Researcher: The target is a bacterial TNase-like domain-containing protein, with this sequence: MTRVTDGDTIQVKAGGTKTTVRLVGIDAPEVSRSKNQPGQPFGKAATKYLAALVLNKTVAIKSYGPDRYGRTLAEVVLDNRIVNIEMIQAGLSEGYRGKPASGLDMAPYRKAEEEAKAAKRGMWVLGEKYVSPRDWRRMKDQLTPDSLHTTGFERF

The starting minibinder is: MPDLSEFNEREQRLIRRVARRNVSPDYEPTIVFRTDNPDQAVIIARKRGYSDIKSKRMFLVHLDED

Here is the predicted structure of the unmutated complex.
């Protein structure tokens, strides 16, 4: 394991080949891409937590096939622990809201999320201020230097 | 306006100014919070009478600019 990109994406290296792994079943808070593309609260914390779990360690990858971007959808396993579920347990990811990958049992993911919410772990302290990563991505993708002026124009 | 008590008075004035200048009357600010960058906040506003994600807009506030 050579790099953690954000709270649900890692790069692993085997035999000189780098593979991007997307942690299946979870959706982590977004990290900043630039000054005008803001990151979510807990985005950096999720990245750091995942890095502490997996960086410079040998992990097992249980693949569920590629996503539409060519990334490997997988459970990342370390010492008989599913790292994907640990991210949810810490309140640093939500369970994936879309169609589950074929063959993935989402029940432990949903249970971990409910427990993290009840304990107000990580991002669940935000309460009414919580924004799902999916909603954040949609709103963030509409930001441009001109979008603030365009929005102000709509006041007419 | 949502609760702004986590921001100091100068920051609150900046947030209200951005909202006044950029959020159309058809929209209502529903959430304001600081991002992972302490010098940056976002305003999330929703078009009145709608609940879907397409009716929501995000506005960026640079808290460290004059």

All structures and binding effects discussed here are computed, not measured.

In the binder, loop residue I53 rests against the target's D135, R138 and M139. What does I53->H do?

Modeller: It is predicted to leave binding about the same, so the starting design stays. H53 keeps the D135 contact, loses M139 and forms a backbone hydrogen bond with R138, as does binder K56. The gains and losses may cancel.

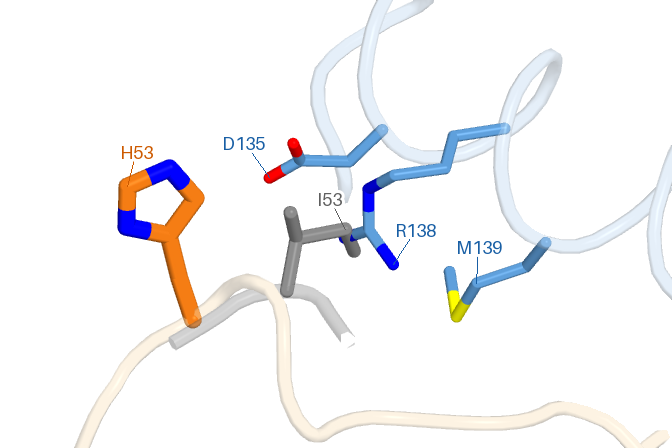
I53->H beside target D135, R138 and M139, with the old side chain gray, the new one orange and target residues blue. Here and below, any dashes link polar atoms that lie close in one sampled model; only those that persist from model to model count as bonds in the text.

Researcher: L60, on the binder's third strand, lies against target N36 and P38. How does L60->F fare?

Modeller: The mutation is predicted to impair binding and is dropped. F60 keeps both contacts and reaches target L143, but binder M58 loses L143 and the pose shifts. The larger ring probably needs more room than this spot offers.

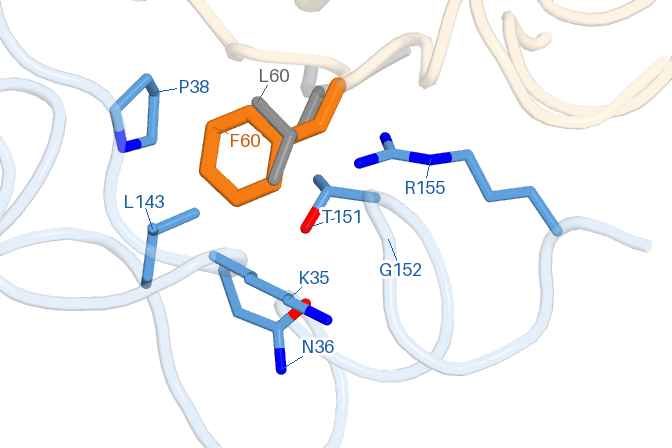
L60->F with target N36, P38 and L143.

Researcher: Binder D36 sits in a loop against target K44. What about D36->Y?

Modeller: That is expected to reduce affinity sharply, and no reliable bound arrangement emerges. A bulky, neutral ring may be a poor substitute for a small carboxylate near lysine.

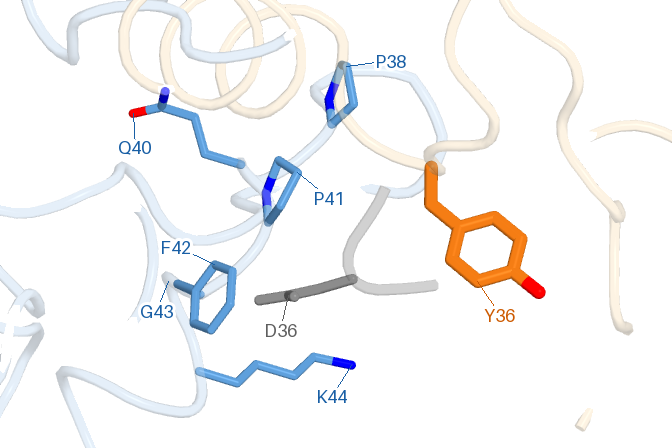
D36->Y laid onto the earlier design's pose, near target P41 and K44.

Researcher: Next is N22->E + F33->L. N22, in the binder's first helix, has no consistent contact, while F33, on its first strand, touches target P41, V131 and W136.

Modeller: The pair is computed to be highly unfavorable, and its placement is uncertain. Leucine may fill the ring's space poorly, though the added charge at position 22 could also matter.

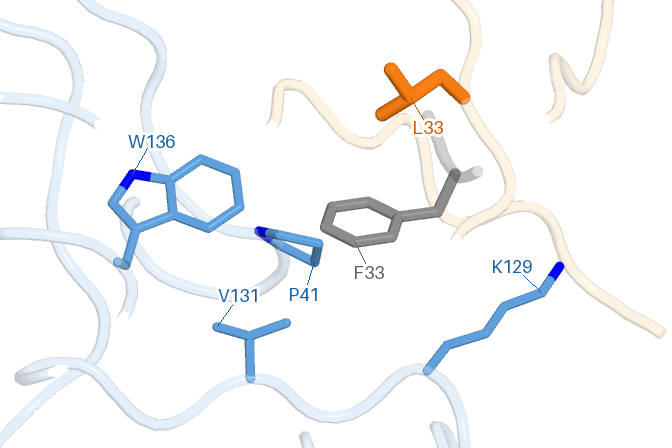
F33->L laid onto the earlier design's pose, with target P41, V131 and W136.

Researcher: And R21->F + K56->I? Binder R21, in the first helix, grazes target G152, and K56, on the third strand, leans on target M139.

Modeller: This mutant is predicted to destabilize the complex, so the starting design stands. There is no trustworthy pose to interpret. Both mutations replace a positive charge with a hydrophobic group, and their effects cannot be separated.

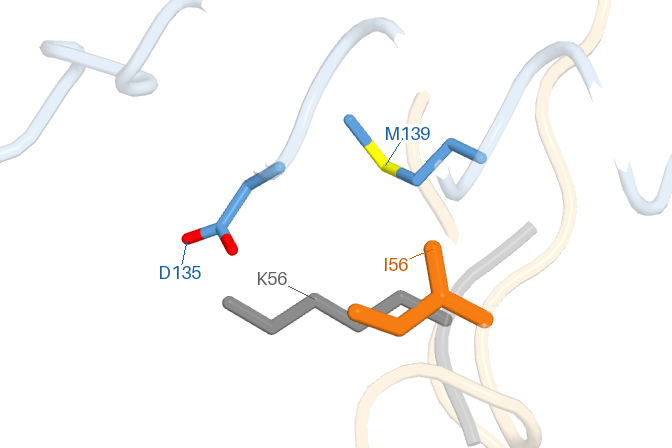
K56->I near target D135 and M139.

Researcher: What happens with F33->I alone, at the contact with target P41, V131 and W136?

Modeller: It is predicted to impair binding severely, with no dependable pose. Hydrophobicity alone seems insufficient here, and a branched side chain may have the wrong shape.

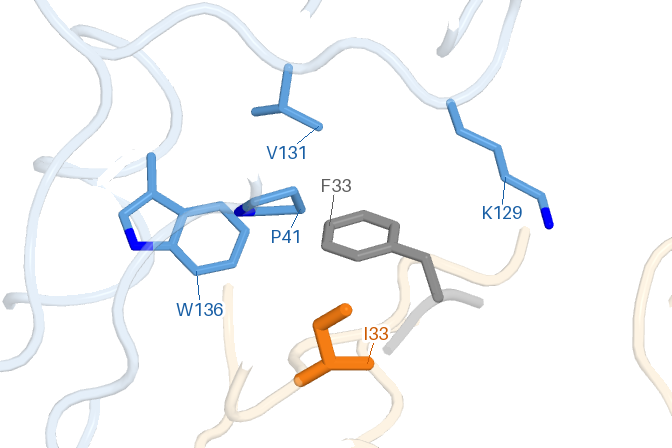
F33->I laid onto the earlier design's pose, with target P41, V131 and W136.

Researcher: Binder loop residues S24 and P25 have no lasting contact with the target. What comes of S24->R + P25->W?

Modeller: Affinity is expected to stay much the same, and neither mutation is kept. The larger side chains still find no regular partner, which probably explains the indifference.

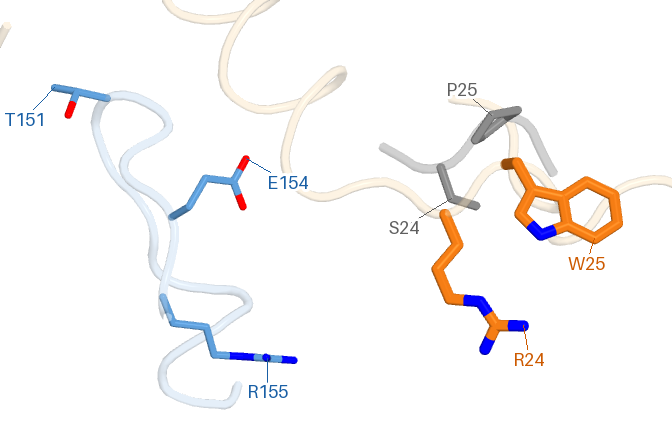
S24->R + P25->W, with target T151, E154 and R155.

Researcher: How about D36->L + K56->E, at the contacts with target K44 and M139 respectively?

Modeller: Together they are predicted to destabilize the complex greatly, leaving the pose unresolved. Leucine removes a negative charge near target K44, and glutamate may introduce one near target D135. Either could be costly.

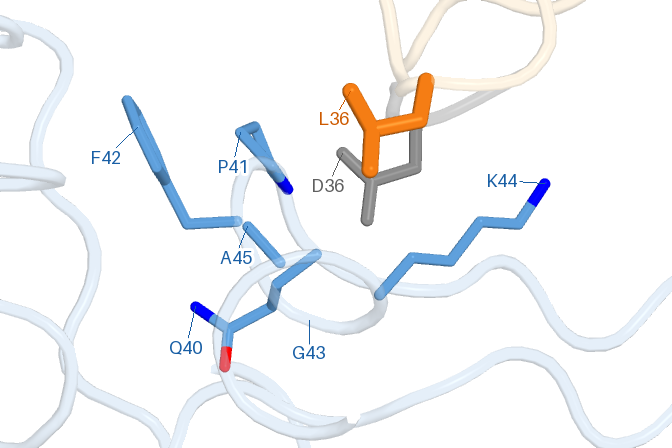
D36->L laid onto the earlier design's pose, near target P41 and K44.

Researcher: D36->Q puts a polar, neutral side chain at the contact with target K44. What is the result?

Modeller: It is computed to be unfavorable. Q36 still touches K44 and hydrogen-bonds to the backbone of target Q40, but binder F33 loses target V131. The new bond apparently cannot make up for the altered charge and length.

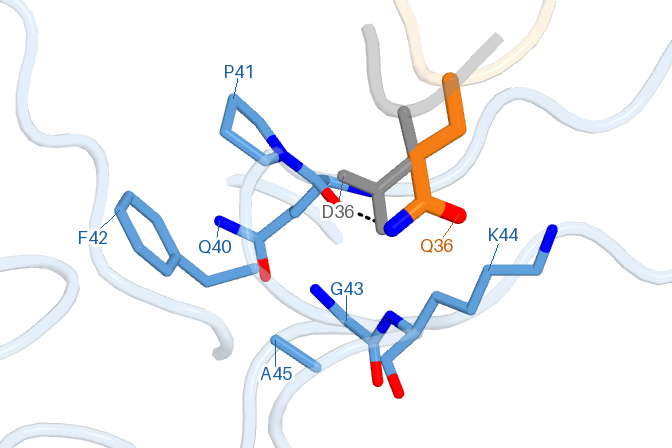
D36->Q with target Q40 and K44.

Researcher: Consider K47->R + I53->E. K47, on the binder's second strand, has no persistent contact, and I53 touches target D135, R138 and M139.

Modeller: This mutant is expected to enhance affinity greatly and becomes the best design so far. R47 still has no regular partner. E53 and binder K56 form backbone hydrogen bonds with R138, and binder I31 gains target E128. Yet histidine at 53 gives the R138 bonds without benefit, and E53 sits near the like-charged D135. The contacts don't explain the gain, and neither mutation can take sole credit.

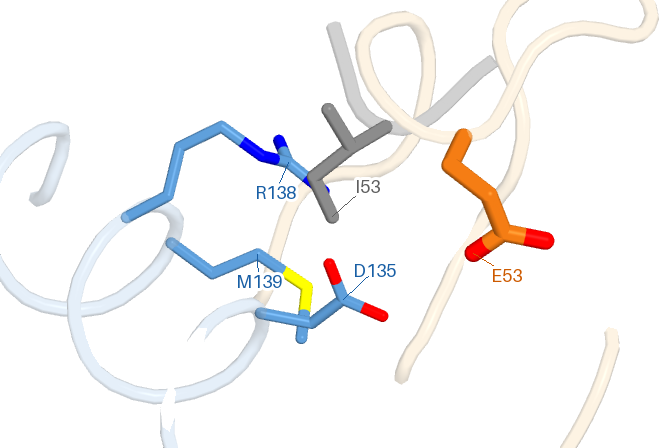
I53->E with target D135, R138 and M139.

Researcher: On that background, what does R21->F + L60->I do? R21 now touches target G152 and forms a salt bridge with E154. L60 contacts target N36, P38 and L148, and pairs its backbone with S147.

Modeller: A large reduction in affinity is expected, so both are discarded. F21 keeps G152 but cannot form the salt bridge. I60 trades L148 for L143, and binder H62 and E65 lose target K35. The missing charge or isoleucine's different branching could be responsible.

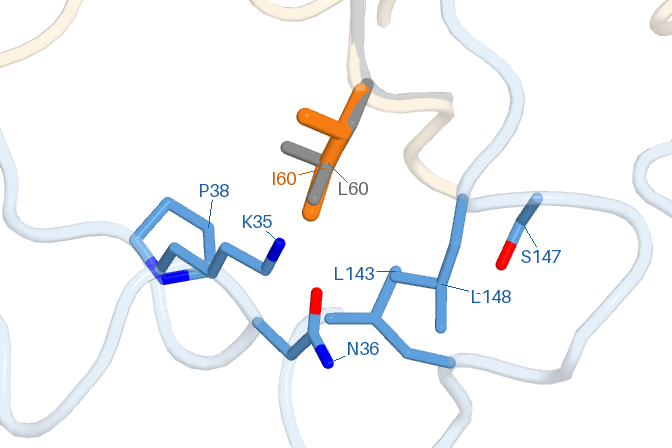
L60->I with target N36, P38, L143, S147 and L148.

Researcher: Next, R34->S + D36->N. R34, on the binder's first strand, brushes target P41. D36 touches target G39 and K44, with a hydrogen bond between its backbone and that of G39.

Modeller: The combination is computed to be very unfavorable. S34 has no consistent contact, and N36 retains only K44. The salt bridges from binder E6 to target K129 and binder E65 to target K35 also disappear. Asparagine is close to aspartate in size, so charge may matter, although R34->S clouds that inference.

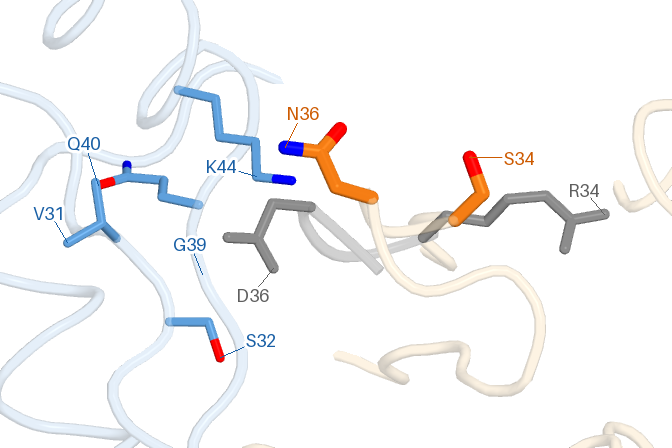
R34->S + D36->N, with target G39, Q40 and K44.

Researcher: F33 now contacts target P41, K129, V131 and W136. What about F33->Q?

Modeller: It is predicted to improve binding and joins the best design so far. Q33 keeps P41, gives up V131 and W136, and hydrogen-bonds to the backbone of K129. Its unbranched stem and amide tip plausibly replace the ring's packing with a polar bond, which leucine and isoleucine cannot offer.

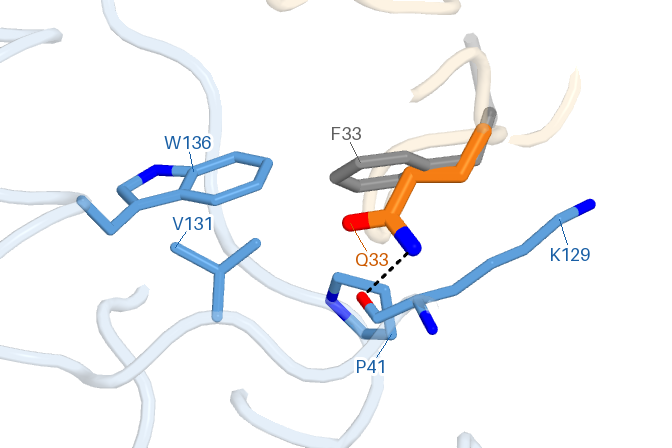
F33->Q with target P41, K129, V131 and W136.

Researcher: How does E6->M + K56->R compare? Binder loop residue E6 has its salt bridge with target K129, and K56 its backbone hydrogen bond with target R138.

Modeller: The pair is computed to be roughly neutral and is not adopted. M6 only skims K129, while R56 keeps the R138 bond and adds a salt bridge with target D135. Either one bridge offsets the other, or neither matters much.

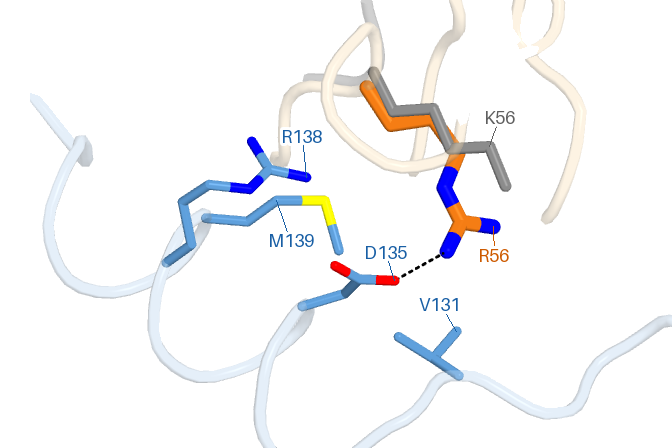
K56->R with target D135 and R138.

Researcher: And I31->A + D36->E? I31, on the binder's first strand, rests on target K129. D36 has hydrogen bonds involving target S32, G39 and K44.

Modeller: These are predicted to impair binding and are set aside. E36 keeps the charge and the same partners, while A31 loses K129. That missing contact is a plausible cause, but glutamate's extra length may contribute.

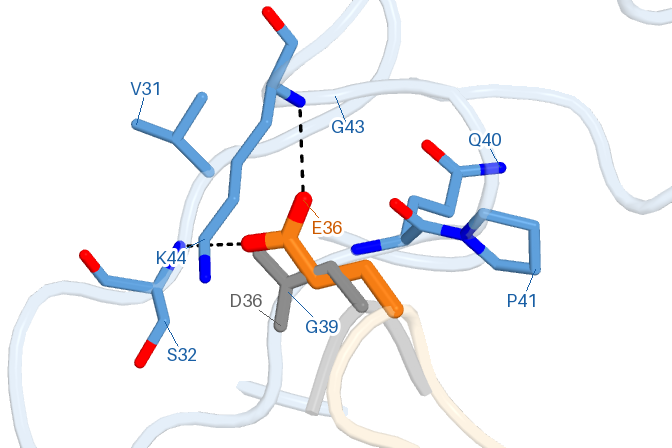
D36->E with target S32, G39 and K44.

Researcher: What of E6->K + I44->L? E6 pairs with target K129, and I44, on the binder's second strand, lies against target M139.

Modeller: The mutant is expected to reduce affinity. L44 still touches M139, but K6 no longer engages K129. Repulsion between the lysines could explain it, though a poorer leucine fit remains possible.

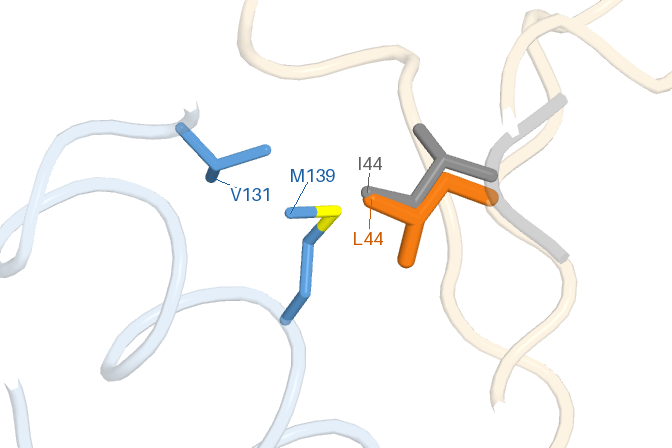
I44->L with target V131 and M139.

Researcher: Take V18->F + T35->A. V18, in the binder's first helix, has no regular target contact, and loop residue T35 touches target P38 and W136.

Modeller: Together they are predicted to stabilize the complex, and both enter the best design so far. F18 remains without a target partner, and A35 just brushes P38 and G39. Neighboring binder D36 gains target Q40, P41 and a hydrogen bond to the G43 backbone, while losing bonds with S32 and K44. Alanine may let the loop settle differently, or phenylalanine may help the binder's own fold.

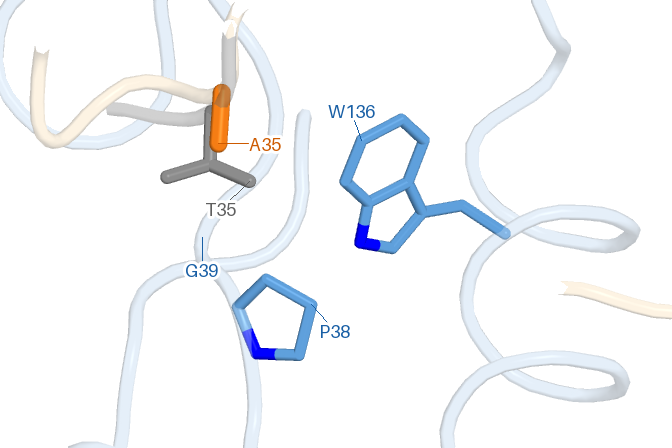
T35->A with target P38, G39 and W136.

Researcher: What does K56->R do by itself, where K56 has the backbone hydrogen bond with target R138?

Modeller: No real change in affinity is expected, so lysine stays. R56 preserves that bond and again forms a salt bridge with target D135. An exposed ion pair may gain little over the same charges surrounded by water.

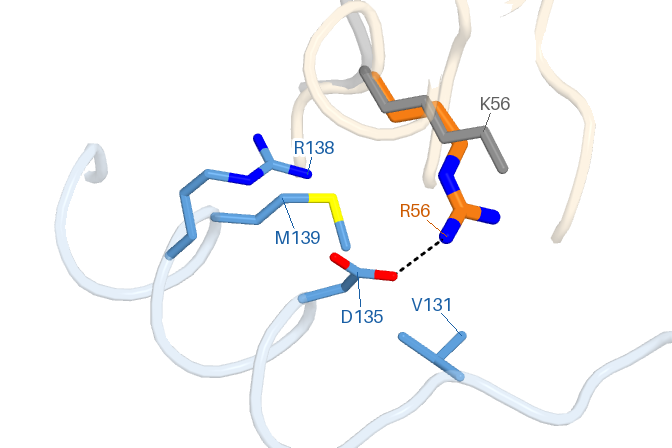
K56->R with target D135 and R138.

Researcher: And E6->K + R34->E, where E6 has the salt bridge with target K129 and R34 lightly touches target P41?

Modeller: This is predicted to destabilize the complex strongly and is not kept. K6 loses the bridge and only grazes K129, while E34 still brushes P41. Like charges may again repel, but both mutants that replace R34 fare very poorly, so it may have a role its contacts don't reveal.

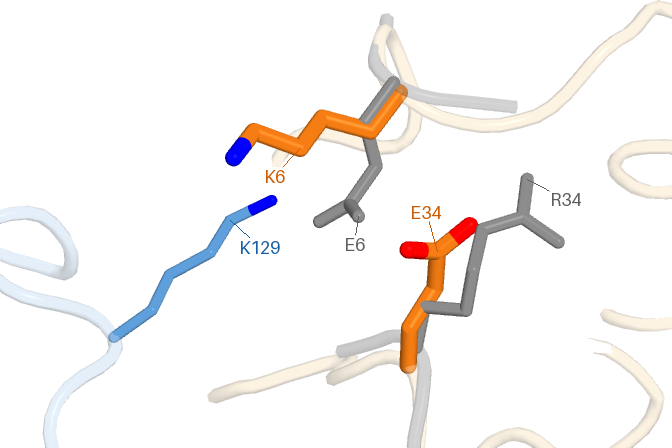
E6->K + R34->E, with target K129.

Researcher: Which design is best overall?

Modeller: The one carrying V18->F + F33->Q + T35->A + K47->R + I53->E, which is expected to enhance affinity greatly over the start. Its sequence is: MPDLSEFNEREQRLIRRFARRNVSPDYEPTIVQRADNPDQAVIIARRRGYSDEKSKRMFLVHLDED

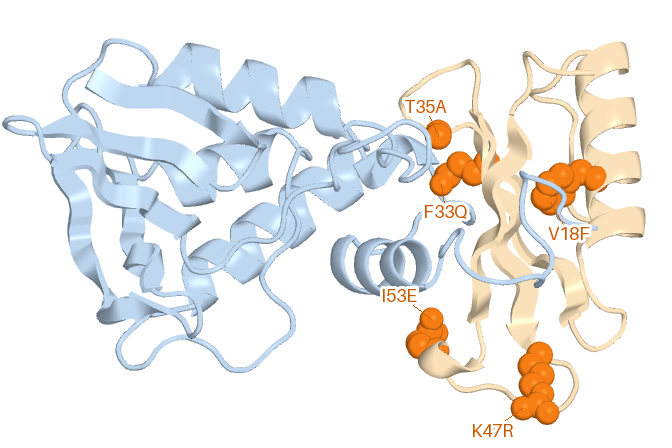
The whole final complex, with the target pale blue, the binder pale orange and side chains that differ from the start as orange spheres.

Researcher: What does this target want from a binder?

Modeller: The predictions favor hydrophobic strand residues surrounded by well-placed polar groups. Binder V42, I44, M58 and L60 together cover target P38, W136, M139 and L143, and I31 rests on target K129. Position 33 does best with glutamine reaching the K129 backbone, and position 36 with a short, acidic aspartate beside the target stretch from G39 to K44. Binder E53 and K56 hold target R138 through backbone hydrogen bonds, with lysine or arginine serving equally at 56. R47 with E53, and F18 with A35, are supported only as pairs.

The predictions argue against isoleucine at 33, phenylalanine at 60, and tyrosine or glutamine at 36. On the weaker evidence of paired mutations, they also discourage lysine at 6, leucine at 33, trimming I31, and removing the positive charge at 21, 34 or 56.